The target is a STAS/SEC14 domain-containing protein from Cyanobacteriota. Its site is a largely hydrophobic surface of helices, strands and loops, with several aromatic side chains and a few charged ones.

Target sequence: MIEYRNNPNNNIVEISVEGKITEADFDHVIAQLKADIEKHGKLRILEEIRSFTGIDPIALWKDVRFGFAHVNDFTHAAVVADAKWMRTFAEAVSSVLSVEVKAFEASQIEAARTWLMNI

Starting design, a helical minibinder of 67 residues: SKETVKKLLKAAVKSGGPFAPFIAYDVVKRMEEDPLSDEELEEALEEASGDPEVAKKLAKALREHPQ

All structures and outcomes here were computed, and none was confirmed by experiment. Each variant was made by mutating the best binder so far, called the reference, and was compared with it.

## Variant 1: helix 4

Ala61 to Met, Leu62 to Val and Glu64 to Ala altered a stretch lying against target Trp85, Thr88 and Phe89. The variant ranked worse. It could not be placed reliably on the target, so no contacts explain the decline.

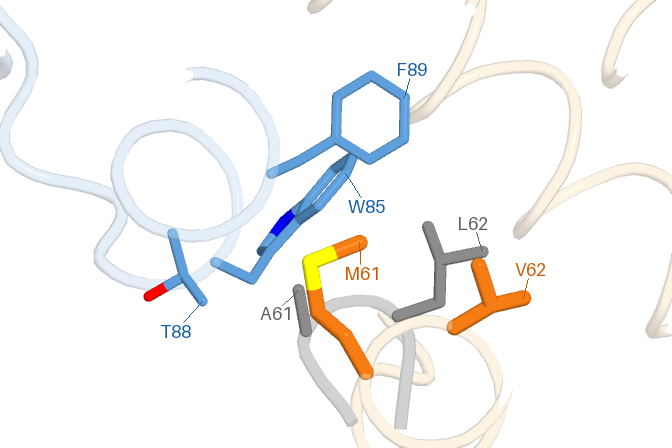
Ala61 to Met and Leu62 to Val near target Trp85, Thr88 and Phe89, with old side chains gray, new ones orange and target residues blue. Only one of the repeated predictions is pictured each time, with dashes for its possible hydrogen bonds; the text counts only contacts that most of the models share.

## Variant 2: positions 15, 21 and 22

Ser15 to Tyr, Pro21 to Leu and Phe22 to Tyr came together. Ser15 had touched target Val64, Gly67 and Phe68, Pro21 had grazed Ile49 and Met86, and Phe22 had sat among Val17, Ile21, Ile49 and Phe52.

This was a better predicted binder and became the reference. Leu21 reached target Val79, Met86 and Phe89, Tyr22 kept the same neighbours, and Tyr15 retained only Phe68. Leucine may have filled the hydrophobic patch more fully than proline, though no mutation was isolated.

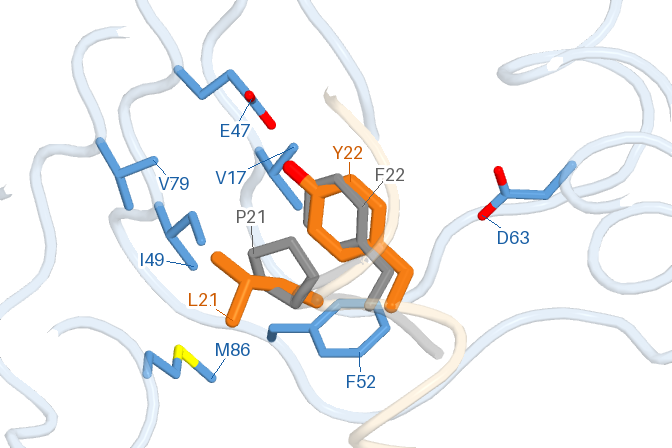
Phe22 to Tyr and Pro21 to Leu among target Val17, Ile49, Phe52, Val79 and Met86.

## Variant 3: two tyrosines

Tyr15 to Phe changed the ring on target Phe68, and Tyr22 to Glu replaced the one among target Val17, Ile21, Ile49 and Phe52. The pair came out behind in the prediction. Phe15 kept its contact, but Glu22 lost Val17 and Ile49 and lay near target Glu47, suggesting both poorer packing and charge repulsion.

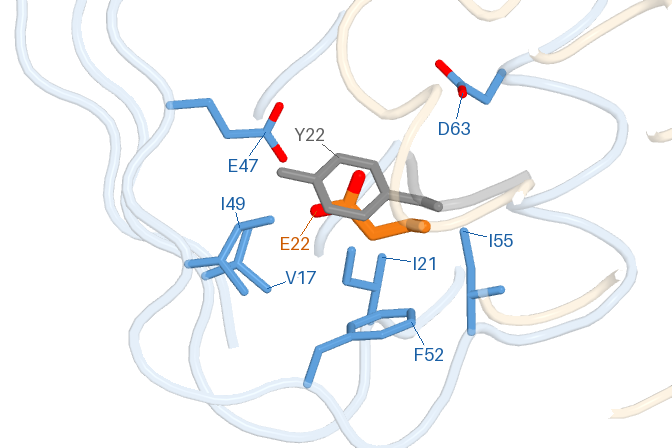
Tyr22 to Glu beside target Ile21, Glu47 and Phe52.

## Variant 4: positions 21 and 61

Leu21 to Gln affected contacts with target Val79, Met86 and Phe89, and Ala61 to Glu those with Thr88 and Phe89. The variant ranked far worse, and its placement was uncertain. Burying polar groups against this mostly nonpolar surface was probably costly.

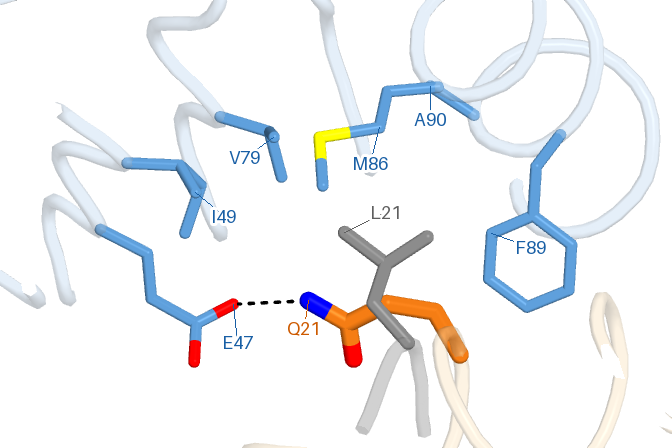
Leu21 to Gln near target Val79, Met86 and Phe89.

## Variant 5: positions 28 and 65

Val28 to Leu lengthened a helix 2 residue without a consistent target contact, while His65 to Phe changed a loop residue resting on target Trp85. The combination was predicted to be advantageous and was carried forward. Both new side chains met Trp85, as did binder Leu21 and Glu64. A more hydrophobic enclosure of that large ring may explain the gain.

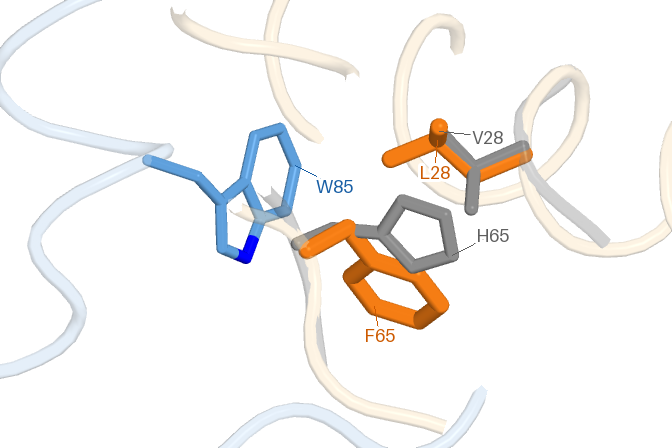
His65 to Phe and Val28 to Leu around target Trp85.

## Variant 6: positions 13, 19 and 26

The mutations were Val13 to Trp, Phe19 to Ile and Asp26 to Ile. Val13 had touched target Val96 and Asp26 target Leu60, while Phe19 reached from a loop to target Ile15, Phe26, Leu33, Asp63 and Phe66. The result was a far poorer predicted binder with no dependable complex. Losing the well-surrounded Phe19 ring is one plausible cause.

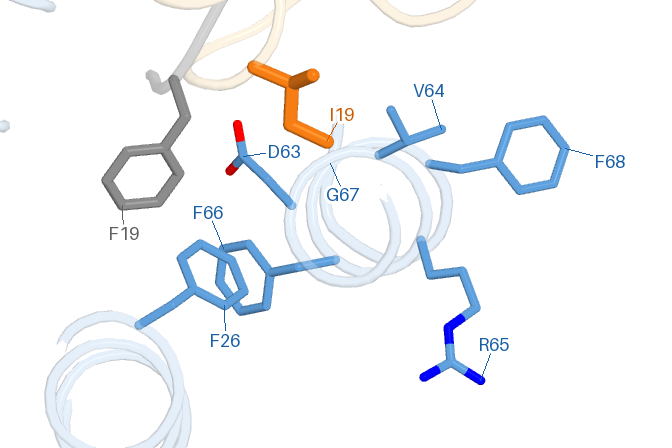
Phe19 to Ile near target Phe26, Asp63 and Phe66.

## Variant 7: two loops

Pro18 to Leu, Phe19 to Asn and Phe65 to Leu replaced the proline on target Ile45 and Phe74 and the rings beside target Phe26 and Trp85. The variant fell far behind in the prediction. Its binding mode was unresolved, but removing two aromatic contacts probably contributed.

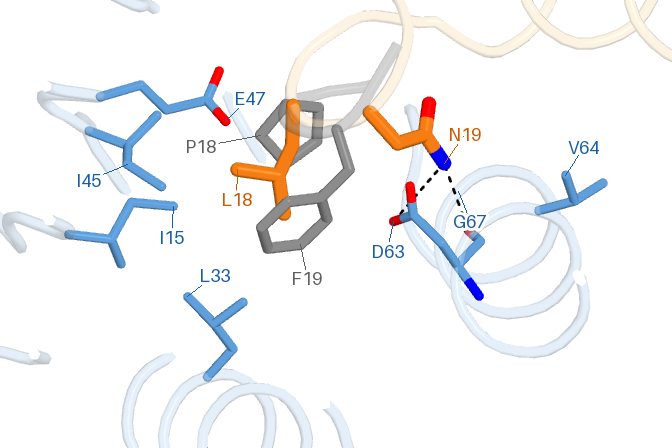
Phe19 to Asn and Pro18 to Leu near target Ile15, Leu33 and Ile45.

## Variant 8: the C-terminal loop

Phe65 to Ile and Pro66 to Ile changed residues that respectively leaned on and brushed target Trp85. They were predicted to be very damaging, and no reliable arrangement emerged. Adjacent beta-branched residues may have distorted the loop.

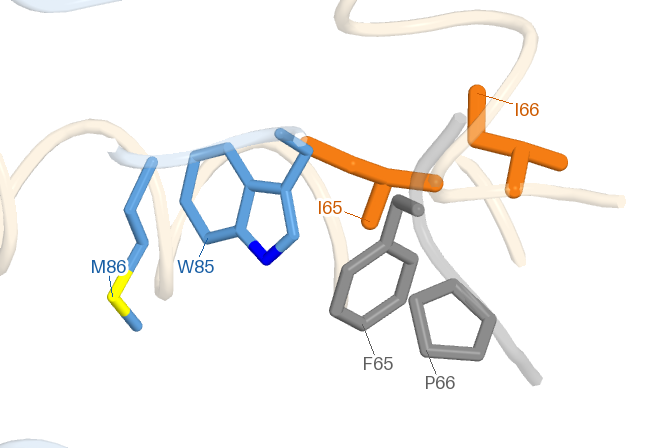
Phe65 to Ile and Pro66 to Ile, overlaid on the reference pose near target Trp85 and Met86.

## Variant 9: positions 17, 22 and 25

Gly17 to Tyr accompanied Tyr22 to His and Tyr25 to Ile. Gly17 had skimmed target Val71, both tyrosines had met target Phe52, and Tyr25 had also hydrogen-bonded to the backbone of target Thr53. This set ranked far worse and could not be positioned with confidence. Lost aromatic packing or reduced loop flexibility could be responsible.

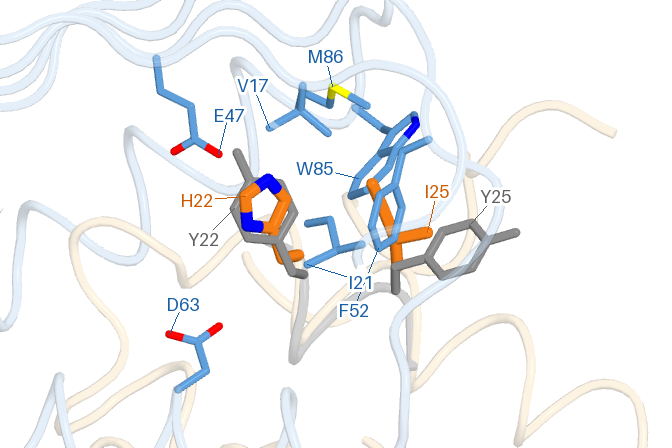
Tyr22 to His and Tyr25 to Ile near target Val17, Phe52 and Trp85.

## Variant 10: position 65

Phe65 to Met alone replaced the ring against target Trp85. It gave a far poorer predicted binder. Met65 still touched Trp85, but binder Leu21, Ala24 and Leu62 no longer did. The rigid ring therefore seemed to organise the surrounding packing in a way that flexible methionine could not.

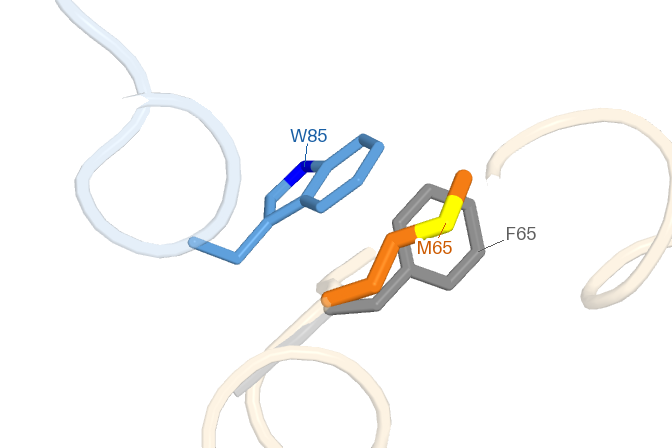
Phe65 to Met beside target Trp85.

## Variant 11: two leucines

Leu8 to Met altered the contact with target Leu60 and Trp61, and Leu58 to Phe that with Phe89 and Ala92. The variant ranked far worse. Without a trustworthy complex the cause remained unclear, though staying hydrophobic was evidently not enough.

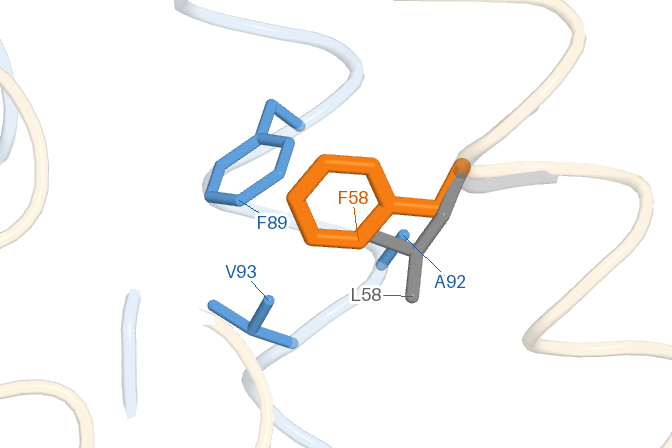
Leu58 to Phe, overlaid on the reference pose near target Phe89, Ala92 and Val93.

## Variant 12: two arginines

Pro18 to Arg was paired with Glu64 to Arg. Pro18 had rested on target Ile45 and Phe74, while Glu64 had formed a salt bridge with target Lys84 and a hydrogen bond to Thr88.

The pair came out far behind in the prediction. Arg18 gained a salt bridge with target Glu47, but Arg64 lost both polar bonds and put positive charge near Lys84. That repulsion, or the cost of burying Arg18, may have outweighed the new bridge.

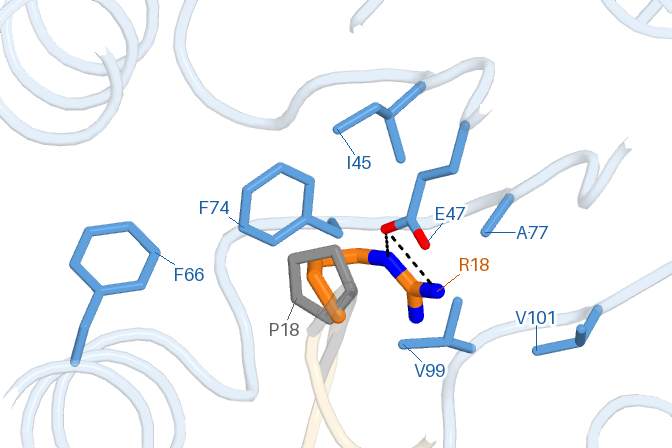
Pro18 to Arg among target Ile45, Glu47, Phe74 and Ala77.

## Variant 13: position 5

Val5 to Ile enlarged a helix 1 residue that made no regular contact with the target. The variant ranked better and became the reference. Ile5 also stayed off the interface, although binder Val54 regained target Val96 and binder Gln67 formed a backbone hydrogen bond with target Trp85. The benefit was presumably indirect, perhaps through the binder's own packing.

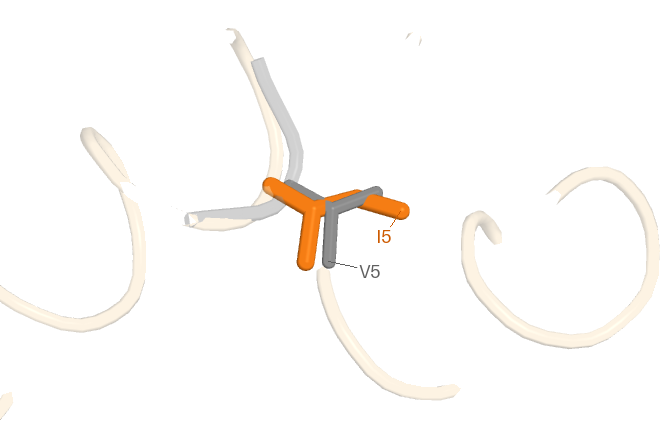
Val5 to Ile, with no target residue near enough to draw.

## Variant 14: positions 22, 23 and 65

Tyr22 to Gly, Ile23 to Val and Phe65 to Ala removed the rings on target Phe52 and Trp85 and shortened a side chain spanning target Leu60, Asp63 and Val64. This was predicted to be highly damaging. Gly22 hardly reached the target, Val23 kept only Leu60, and Ala65 still met Trp85. The smaller residues probably left the site underfilled.

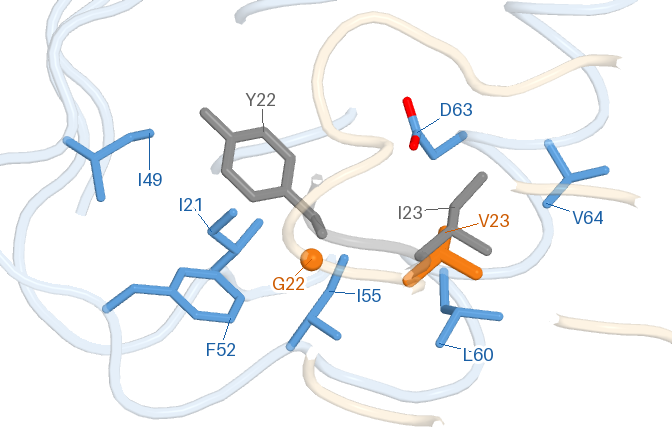
Tyr22 to Gly and Ile23 to Val near target Phe52, Ile55, Leu60 and Val64.

## Variant 15: positions 13 and 22

Val13 to Trp enlarged a residue lightly touching target Phe89, Val93, Val96 and Leu97, and Tyr22 to Met replaced the ring beside target Ile49 and Phe52. The variant ranked far worse, with no settled placement. Either crowding by tryptophan or loss of the tyrosine ring could account for this.

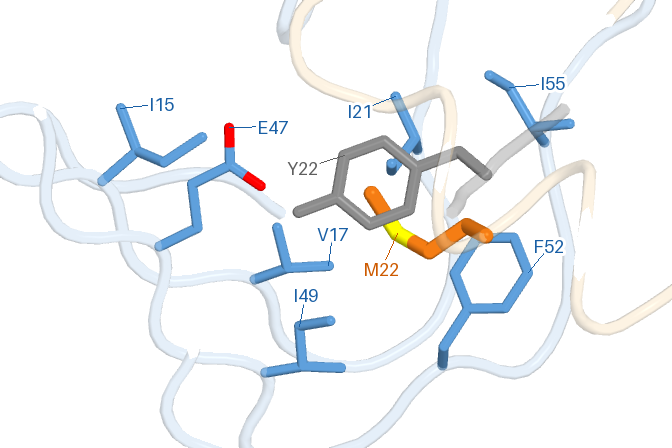
Tyr22 to Met among target Val17, Ile21, Ile49 and Phe52.

## Variant 16: positions 8, 19 and 26

Leu8 to Phe and Asp26 to Met changed two neighbours of target Leu60, while Phe19 to Trp enlarged the ring against target Phe26, Leu33 and Phe66. A far poorer predicted binder resulted. Its contacts were too uncertain to interpret, but the added bulk may not have fitted.

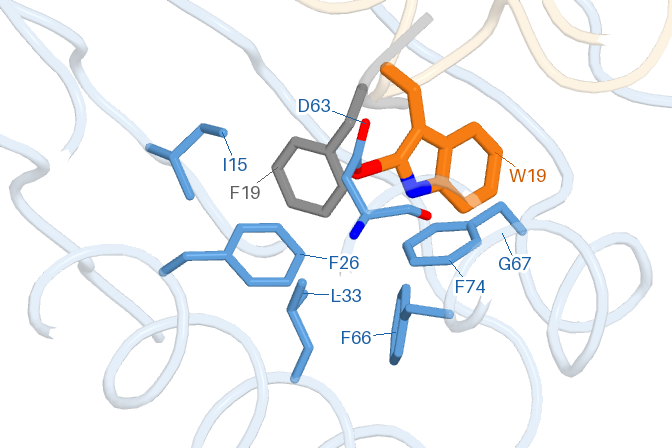
Phe19 to Trp among target Ile15, Phe26, Leu33 and Phe66.

## The resulting design and what the target favors

Variant 13 was the best overall, ranking far better than the start with a confidently predicted interface. It carried Val5 to Ile, Ser15 to Tyr, Pro21 to Leu, Phe22 to Tyr, Val28 to Leu and His65 to Phe.

Final sequence: SKETIKKLLKAAVKYGGPFALYIAYDVLKRMEEDPLSDEELEEALEEASGDPEVAKKLAKALREFPQ

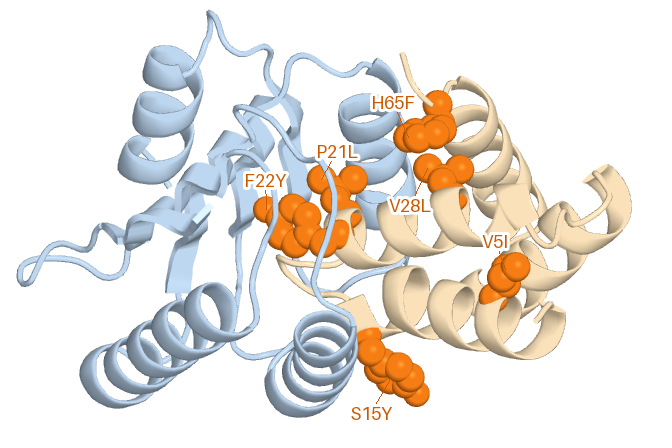
The final complex, with the target pale blue, the binder pale orange and side chains that differ from the start as orange spheres.

The predictions favor closely fitted hydrophobic side chains in the binder's central loop and helix 2: Phe19 against target Phe26 and Phe66, Leu21 against Val79 and Met86, Ile23 against Leu60 and Val64, and Tyr22 and Tyr25 around Phe52. On the flanks, binder Leu8, Tyr15 and Leu58 covered target Trp61, Phe68 and Phe89 respectively.

They also favor enclosing target Trp85 with binder Leu28 and Phe65, and keeping an acidic residue at binder position 64 opposite target Lys84. Only Phe65 and Ile5 were supported by single mutations, so the other preferences are less certain.

The predictions argue against replacing the binder's rings at 19, 22 or 65 with non-aromatic side chains, putting a polar residue at 21, or bringing like charges near target Glu47 or Lys84. Larger aromatics at binder positions 8, 13, 19 and 58 appeared only in variants that ranked far worse, suggesting that this target rewards matching shape more than bulk.